Antibody Fv variants against a bacterial ABM domain-containing protein

The target was a bacterial ABM domain-containing protein: MIKVVFTYRTTKKDLPELMEKFAESGRNPKFHSEVTNQKIEMFQRTDGEDVYIVLDIYYNSREEFEERTRFERSLPEWNALWFVPDIKHTEVSVDVFDVL

The starting Fv, with its heavy chain (HC) and light chain (LC) each numbered sequentially: VH: QVQLVESGGGVVRPGRSLRLSCAASGFTFSKYEFNWVRQAPGKGLEWVAYIGYDGKSKYYRDSVKGRFTISRDDSKNTLYLQMNSLRTEDTAVYYCARPRFPSYPRKKDDEFGEVWGLGTTVTVSS VL: DIVMTQSPLSLSVTPGEPASISCRSSQSLELGNLFNYVDWYLQKPGHSPQLLIYLGQYRASGVPDRFSGSGSGTEYTLKISRVEAEDVGVYYCMQNKQFPFTFGQGTKLEIK

Predicted complex (target, then binder):
Amino acid sequence: MIKVVFTYRTTKKDLPELMEKFAESGRNPKFHSEVTNQKIEMFQRTDGEDVYIVLDIYYNSREEFEERTRFERSLPEWNALWFVPDIKHTEVSVDVFDVL
Amino acid sequence: QVQLVESGGGVVRPGRSLRLSCAASGFTFSKYEFNWVRQAPGKGLEWVAYIGYDGKSKYYRDSVKGRFTISRDDSKNTLYLQMNSLRTEDTAVYYCARPRFPSYPRKKDDEFGEVWGLGTTVTVSS
Amino acid sequence: DIVMTQSPLSLSVTPGEPASISCRSSQSLELGNLFNYVDWYLQKPGHSPQLLIYLGQYRASGVPDRFSGSGSGTEYTLKISRVEAEDVGVYYCMQNKQFPFTFGQGTKLEIK
């Protein structure tokens, strides 16, 4: 089992837009496949006007995470949601951990 | 002013067809997904159909699947619901609805509230 | 299909008093520990539905802060801290976790 940690940075002003992207990513049935995460946890840290969202996503293996990522990137609606002009958040890091 | 206006309702006999229209104004239509929601007289709300922003993803409630077709014409800023083989249980006020955000984010000033039309009445009776 | 069950189906409230409406889902509506795919609507007499609460807890633009949403798992609550005359109508919960989207039966709120 692995844990993938996504860290995003945005502002208090732009946080609602980022949260809608997460909500749509989870809700839209076009984004559902047999290969999916085992668990998602979200955490927020505020530092002045900056807001950090940490998304902990668990997968059975690195291969499942990579297969899930390829599935997402193959979808025009996923790309239209996440890879738009004038993105108002920064993906700070993506870190992969083995679960002991 | 953001607005949705439904039209095309009427009184018809079972087995007939109607086409509902939802004319949109005041926002970038092509960026939004849409839903149709209906309400039978004296009853609660019932979701009917969904269409994605690009017109490719379509979903229907089981009771209308195969009979109703949702579509969009972005050049006319209009959402449609083609209703075939109408049944008495399809009698309702039909609303079109647009979510709070477009299917992909834009500038902050494109963030509007959820928008519903005023509804159009479909009566199916023998 | 996810079944949404509202209670009570009818409420009669004295102005200034609190009100609470519950909604139970047949499946979890959670996204992790943060979001719930539950929206709350008010349909005033003679009007289209209006969104009050989205993702289980966030107030829509223009909605007074006397409205709040909460819950997790399969149990969700809309609270009105002090009911006003303008709050009369039918309240619906709706799940938008998966198609088909489904509404609760509605709760009619009246003023005593």
């Amino acid at each position: 089992m692995i844990k993938v940690v996504f860290t995003y940075r945005t502002t208090k002003k732009d946080l609602p837009e980022l949260m809608e992207k997460f909500a749509e990513s989870g809700r839209n049935p076009k984004f559902h496949s047999e290969v999916t995460n085992q668990k998602i946890e979200m955490f927020q840290r505020t530092d002045g006007e900056d807001v950090y969202i940490v998304l902990d996503i668990y997968y059975n293996s690195r291969e499942e995470f990579e297969e899930r990522t390829r599935f997402e990137r193959s979808l025009p609606e996923w790309n239209a949601l996440w890879f738009v002009p004038d993105i108002k958040h920064t993906e700070v890091s993506v870190d992969v951990f083995d679960v002991l | 002013q953001v607005q949705l206006v439904e039209s095309g309702g009427g009184v018809v006999r079972p087995g007939r067809s109607l086409r509902l229209s939802c004319a949109a104004s005041g926002f970038t239509f092509s960026k939004y997904e849409f839903n149709w929601v209906r309400q039978a007289p004296g009853k609660g709300l019932e979701w009917v159909a969904y269409i994605g922003y690009d017109g490719k993803s379509k979903y229907y409630r089981d009771s209308v699947k195969g009979r109703f077709t949702i579509s969009r014409d972005d050049s006319k800023n209009t959402l449609y619901l083609q209703m075939n083989s109408l049944r008495t249980e399809d009698t309702a006020v039909y609303y079109c609805a647009r979510p709070r955000f477009p299917s992909y984010p834009r500038k902050k000033d494109d963030e509007f509230g959820e928008v519903w039309g005023l509804g159009t009445t479909v009566t199916v009776s023998s | 299909d996810i079944v949404m069950t509202q209670s009570p189906l009818s409420l009669s409230v004295t102005p200034g008093e609190p009100a609470s409406i519950s909604c139970r889902s047949s499946q979890s509506l959670e996204l992790g520990n943060l979001f719930n795919y539950v929206d709350w609507y008010l349909q005033k007499p003679g009007h289209s539905p209006q969104l009050l609460i989205y993702l289980g807890q966030y107030r829509a633009s223009g909605v007074p802060d006397r409205f709040s949403g909460s819950g997790s798992g399969t149990e969700y609550t809309l609270k009105i801290s002090r009911v006003e005359a303008e709050d009369v109508g039918v309240y619906y919960c709706m799940q938008n976790k998966q198609f088909p989207f489904t509404f609760g039966q509605g709760t009619k709120l009246e003023i005593k």

All complexes were modeled, and the binding outcomes drawn from them are predictions, not measurements.

Design 1 changed F to L at HC position 101 and ranked worse than the start, which remained the incumbent. This CDR-H3 phenylalanine had rested against target E20. The smaller leucine may have covered less surface, but the complex was too uncertain to tell.

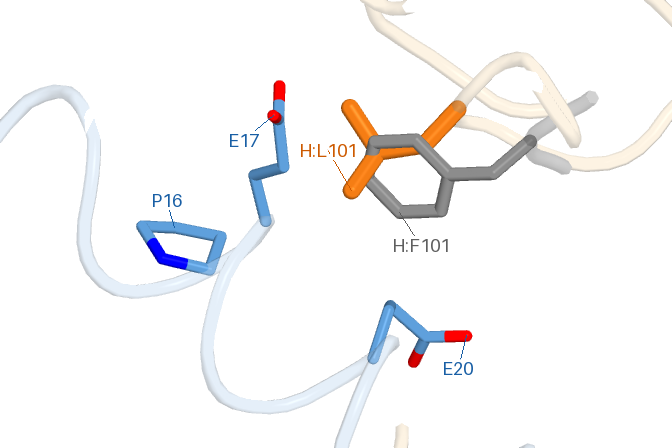
HC F to L at position 101 near target P16, E17 and E20, with the old side chain gray, the new one orange and target residues blue. These views use one predicted model apiece and draw its polar contacts as dashes; the text counts only contacts that most of the models share.

Design 2 combined K to A at HC position 107 with N to F at LC position 33. Predicted affinity was far lower. HC K107 had only grazed target K88, whereas LC N33, in CDR-L1, had hydrogen-bonded to the backbone of target M42. A phenylalanine side chain cannot make that bond, though neither mutation was tested alone.

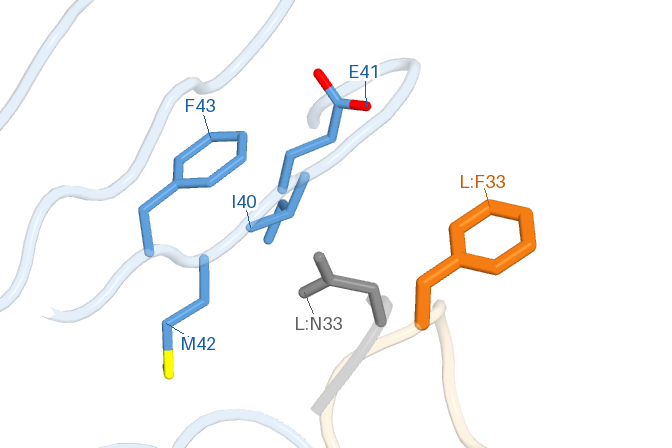
LC N to F at position 33, beside target I40 through F43.

Design 3, with R to N at HC position 100 and Y to S at LC position 37, ranked far worse. HC R100 had formed a salt bridge with target E20, and LC Y37 had hydrogen-bonded to the backbone of target A23 and R27. Asparagine lacks the charge and serine the reach, so either loss could have mattered.

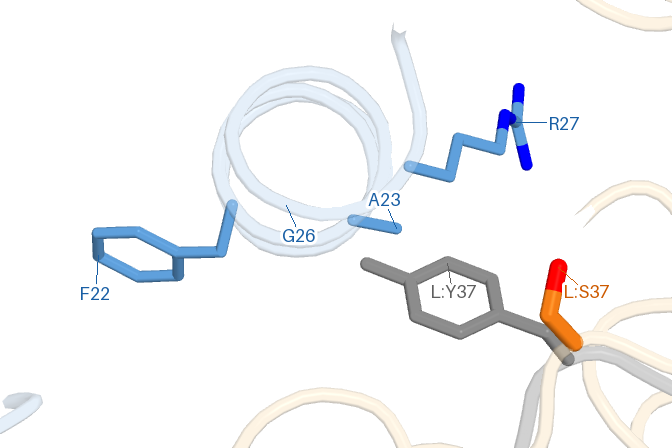
LC Y to S at position 37, with target A23, G26 and R27.

Design 4 changed F to Y at LC position 35 and was predicted to bind more weakly. The CDR-L1 ring had lain against target M19 and F22. The model could not place the variant reliably, but a hydroxyl plausibly suited this nonpolar helix face poorly.

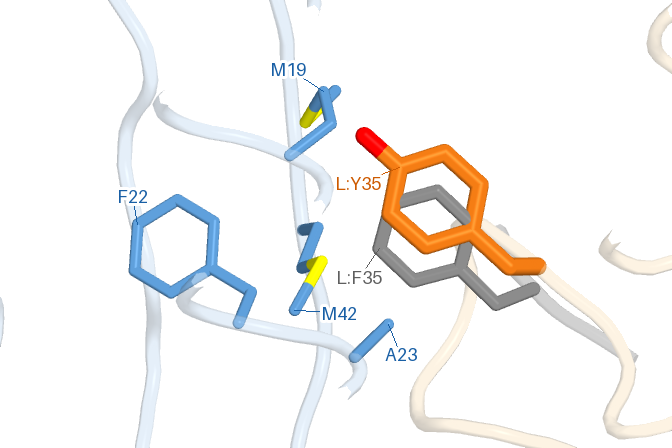
LC F to Y at position 35, overlaid on the earlier pose near target M19 and F22.

Design 5 paired E to V at HC position 111 with N to Q at LC position 33 and was much less likely to bind, by the model. HC E111 had made no consistent contact. Glutamine's extra methylene may have misaligned the amide that bonded to target M42, although an indirect effect of valine on CDR-H3 was also possible.

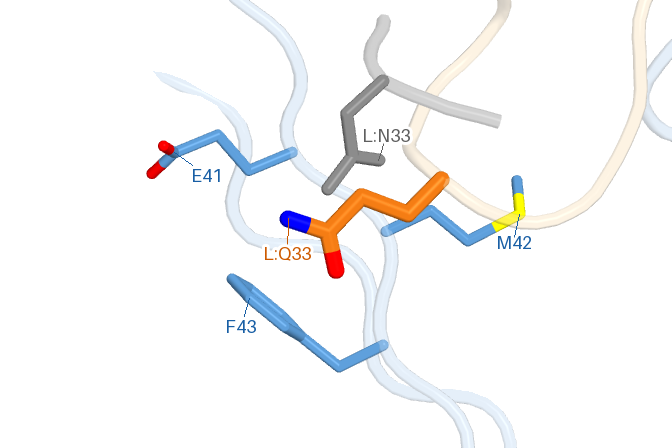
LC N to Q at position 33, beside target E41, M42 and F43.

Design 6 introduced Y to N at HC position 59 and Y to H at LC position 37, and ranked far worse. The HC tyrosine had contacted target P29, and the LC tyrosine had covered G26 and R27 alongside its backbone bonds. The shorter, more polar replacements probably could not keep all these contacts.

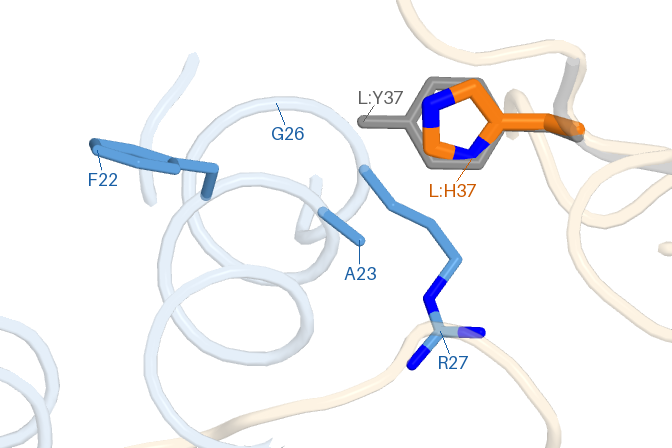
LC Y to H at position 37, overlaid on the earlier pose near target A23 and R27.

Design 7 changed S to Y at HC position 103. It was predicted to bind far more tightly and became the incumbent. Serine had scarcely reached target L81, but tyrosine fitted against E24, E77, A80 and L81 and hydrogen-bonded to the E77 backbone. Bridging two helical stretches likely explained the gain. A salt bridge also appeared between HC D109 and target K13.

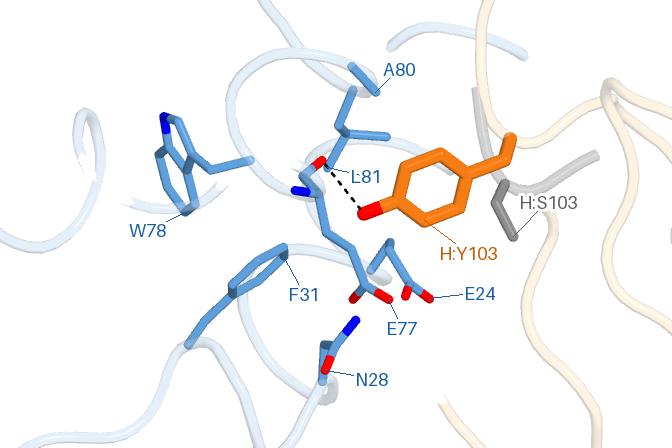
HC S to Y at position 103, among target E24, E77, A80 and L81.

Design 8, Y to G at HC position 104, ranked far worse than the new incumbent. The ring's packing against target A80 and V84 gave way to a bond between the glycine and A80 backbones, while HC Y103 switched its hydrogen bond from target E77 to E24. In this background, the exchange apparently did not compensate for the ring.

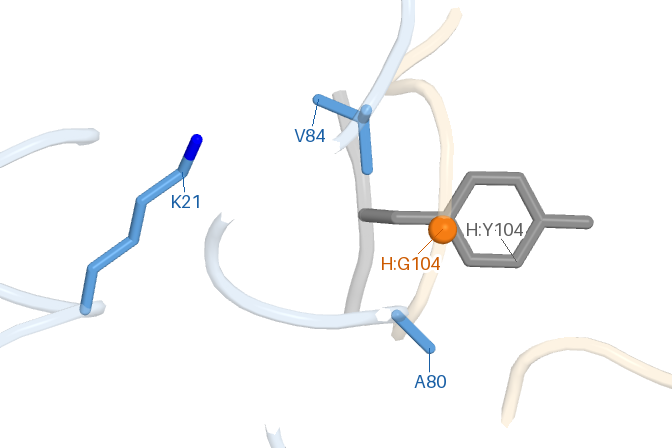
HC Y to G at position 104, with target K21, A80 and V84.

Design 9 tried F to L at HC position 101 on the current incumbent, and predicted affinity was much lower. Phenylalanine here had spanned target P16, E17 and E20. Leucine gave no dependable complex, suggesting that this loop arrangement relied on the broad ring.

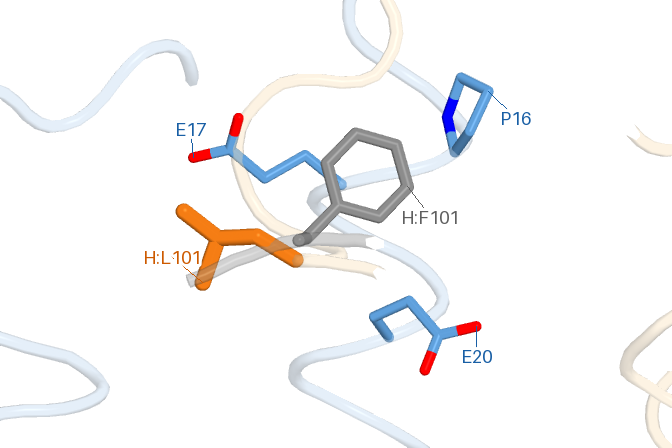
HC F to L at position 101, overlaid on the earlier pose near target P16, E17 and E20.

Design 10 changed Y to F at HC position 103 and was far less likely to bind, by the model. The mutation removed only the hydroxyl, which had bonded to the target E77 backbone. Between two target glutamates, the ring seemed to need that polar anchor.

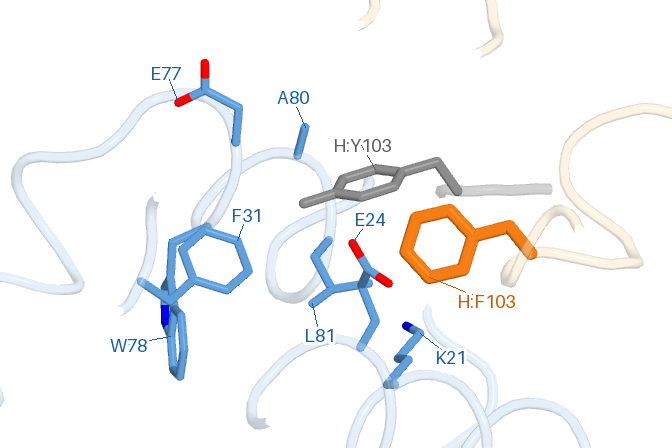
HC Y to F at position 103, among target E24, E77, A80 and L81.

Design 11, L to Y at LC position 31, ranked far worse. Leucine had brushed target F22 and A23, while tyrosine made fuller contact with G26, I40 and M42. However, HC Y53 lost its contact with target A80, and HC D109 its salt bridge with target K13. Extra local packing may have shifted the binder at a cost elsewhere.

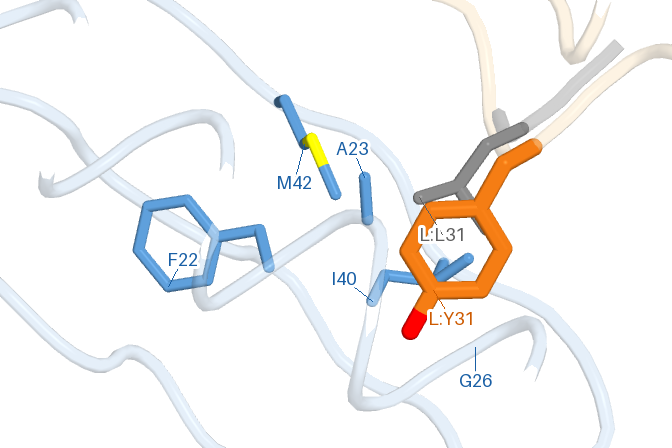
LC L to Y at position 31, near target G26, I40 and M42.

Design 12 combined Y to G at HC position 104 with F to I at LC position 35. Predicted affinity was higher, and both mutations were carried forward. Isoleucine kept the nonpolar contacts with target M19, F22, A23 and M42, and glycine again traded ring packing for a backbone bond to A80. HC Y103 bonded to target E24, and HC D54 gained a salt bridge with target K30. Since the glycine alone had ranked far worse, isoleucine made the difference in this pairing, perhaps by letting the Fv settle differently.

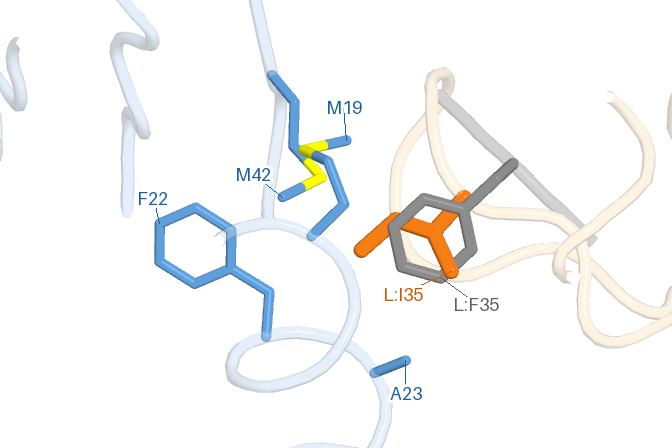
LC F to I at position 35, against target M19, F22, A23 and M42.

Design 13 added K to S at HC position 56 and F to L at HC position 101. It ranked better and became the incumbent. In CDR-H2, serine hydrogen-bonded to target K30, replacing a lysine that had no stable contact and might have repelled it. Leucine retained the ring's contacts with target E20, K21 and L81 and added E24. Position 101 now faced different neighbors than in designs 1 and 9, which may explain why leucine was tolerated, but its own contribution was not isolated.

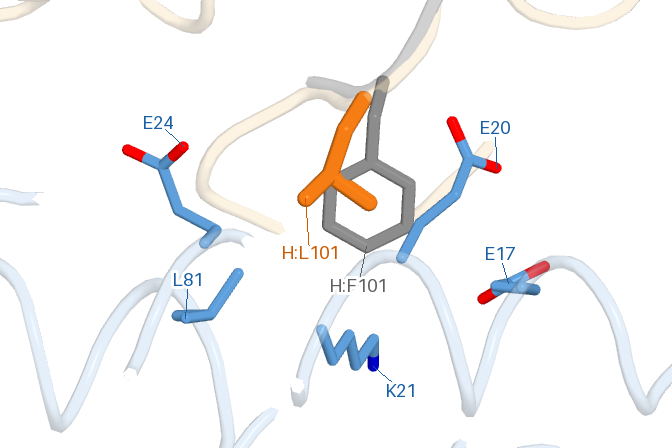
HC F to L at position 101, among target E20, K21, E24 and L81.

Design 14, with S to T at HC position 57 and L to Y at LC position 31, left predicted affinity about unchanged and was not kept. Both old residues had made only glancing contacts. Threonine hydrogen-bonded to target K30, and tyrosine lay against F22, G26, I40 and M42, yet the added contacts brought no net benefit.

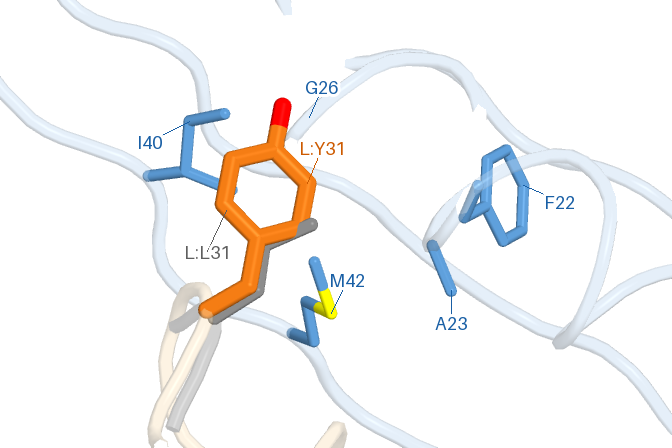
LC L to Y at position 31, with target F22, G26, I40 and M42.

Design 15 changed Y to G at LC position 37 and Y to V at LC position 58, and was predicted to bind far more weakly. Glycine removed the side chain that had held target A23 and R27, and valine shortened the CDR-L2 residue covering target P16 and M19. No reliable complex emerged to show which loss mattered more.

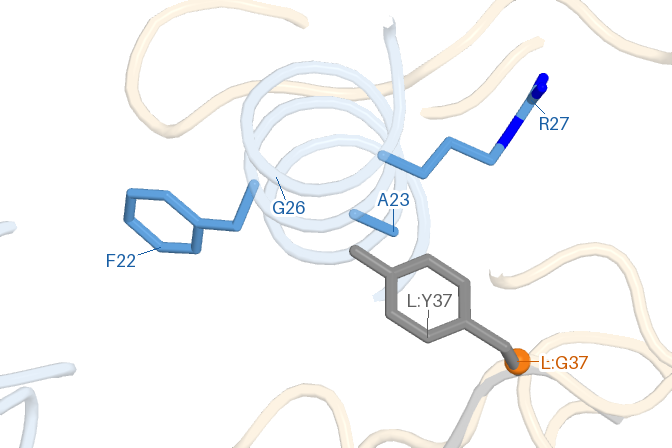
LC Y to G at position 37, overlaid on the earlier pose near target A23 and R27.

Design 16, Y to S at HC position 53, was less likely to bind, by the model. The CDR-H2 ring had leaned on target E77, whereas serine made no lasting contact. HC L101 also lost its packing with target E20, K21 and E24, suggesting that the tyrosine helped position the neighboring loop.

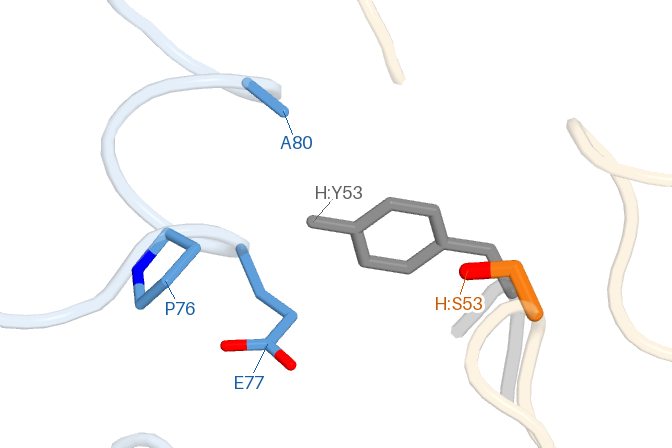
HC Y to S at position 53, near target P76, E77 and A80.

Design 17 paired E to Y at HC position 33 with L to I at LC position 31 and ranked about level with the incumbent, which stayed. Tyrosine removed a negative charge near target E24 but only skimmed E24 and R27, and isoleucine hardly reached M42. The bond to the target M42 backbone passed from LC N33 to LC G32. Gains and losses may have canceled.

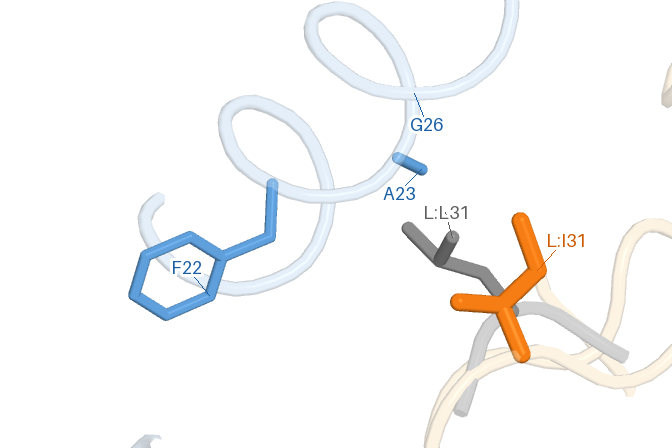
LC L to I at position 31, near target F22, A23 and G26.

Design 18 combined D to S at HC position 54 with L to V at LC position 31, and predicted affinity was far lower. Serine replaced a likely repulsion from target E77 with a hydrogen bond but gave up the salt bridge to K30. Valine made little contact, and LC G32 again took over the target M42 bond from LC N33. Because design 17 had tolerated that switch, the lost salt bridge was a plausible but unproven cause.

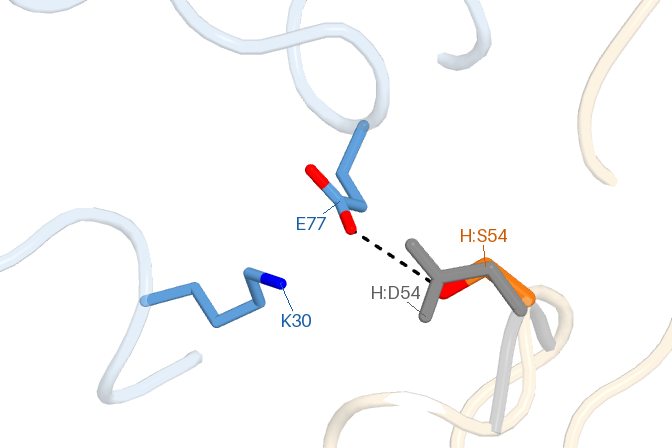
HC D to S at position 54, with target K30 and E77.

Design 13 was the best overall and ranked far better than the start. It carried HC S56, L101, Y103 and G104, plus LC I35: VH: QVQLVESGGGVVRPGRSLRLSCAASGFTFSKYEFNWVRQAPGKGLEWVAYIGYDGSSKYYRDSVKGRFTISRDDSKNTLYLQMNSLRTEDTAVYYCARPRLPYGPRKKDDEFGEVWGLGTTVTVSS VL: DIVMTQSPLSLSVTPGEPASISCRSSQSLELGNLINYVDWYLQKPGHSPQLLIYLGQYRASGVPDRFSGSGSGTEYTLKISRVEAEDVGVYYCMQNKQFPFTFGQGTKLEIK

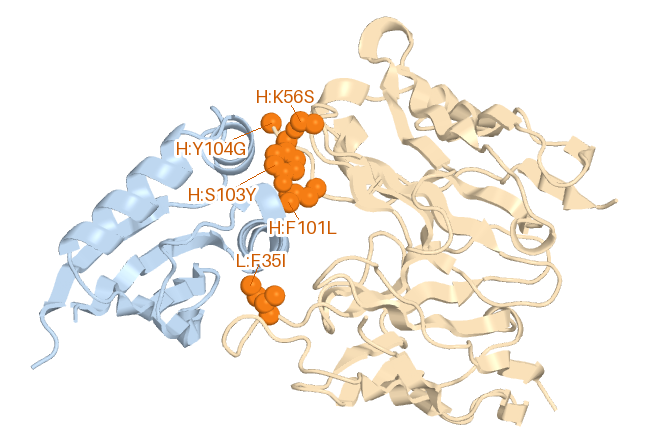
The whole final complex, with the target pale blue, the binder pale orange and side chains that differ from the start as orange spheres.

The predictions favored a tyrosine at HC position 103, with its ring against target E24, E77, A80 and L81 and its hydroxyl hydrogen-bonded. They also favored a large ring at HC position 53 against target E77, and a nonpolar residue at LC position 35 against target M19 and F22. Paired mutations gave less direct support for keeping LC Y37 and N33 as partners for the target backbone, and HC R100 and D54 as charges opposite target E20 and K30.

HC G104 and L101 were favored only in combination, arriving with LC I35 and HC S56 respectively. The model generally disfavored shrinking interface tyrosines, removing the hydroxyl at HC position 103 or adding one at LC position 35, and it gave no reward for extra bulk at LC position 31.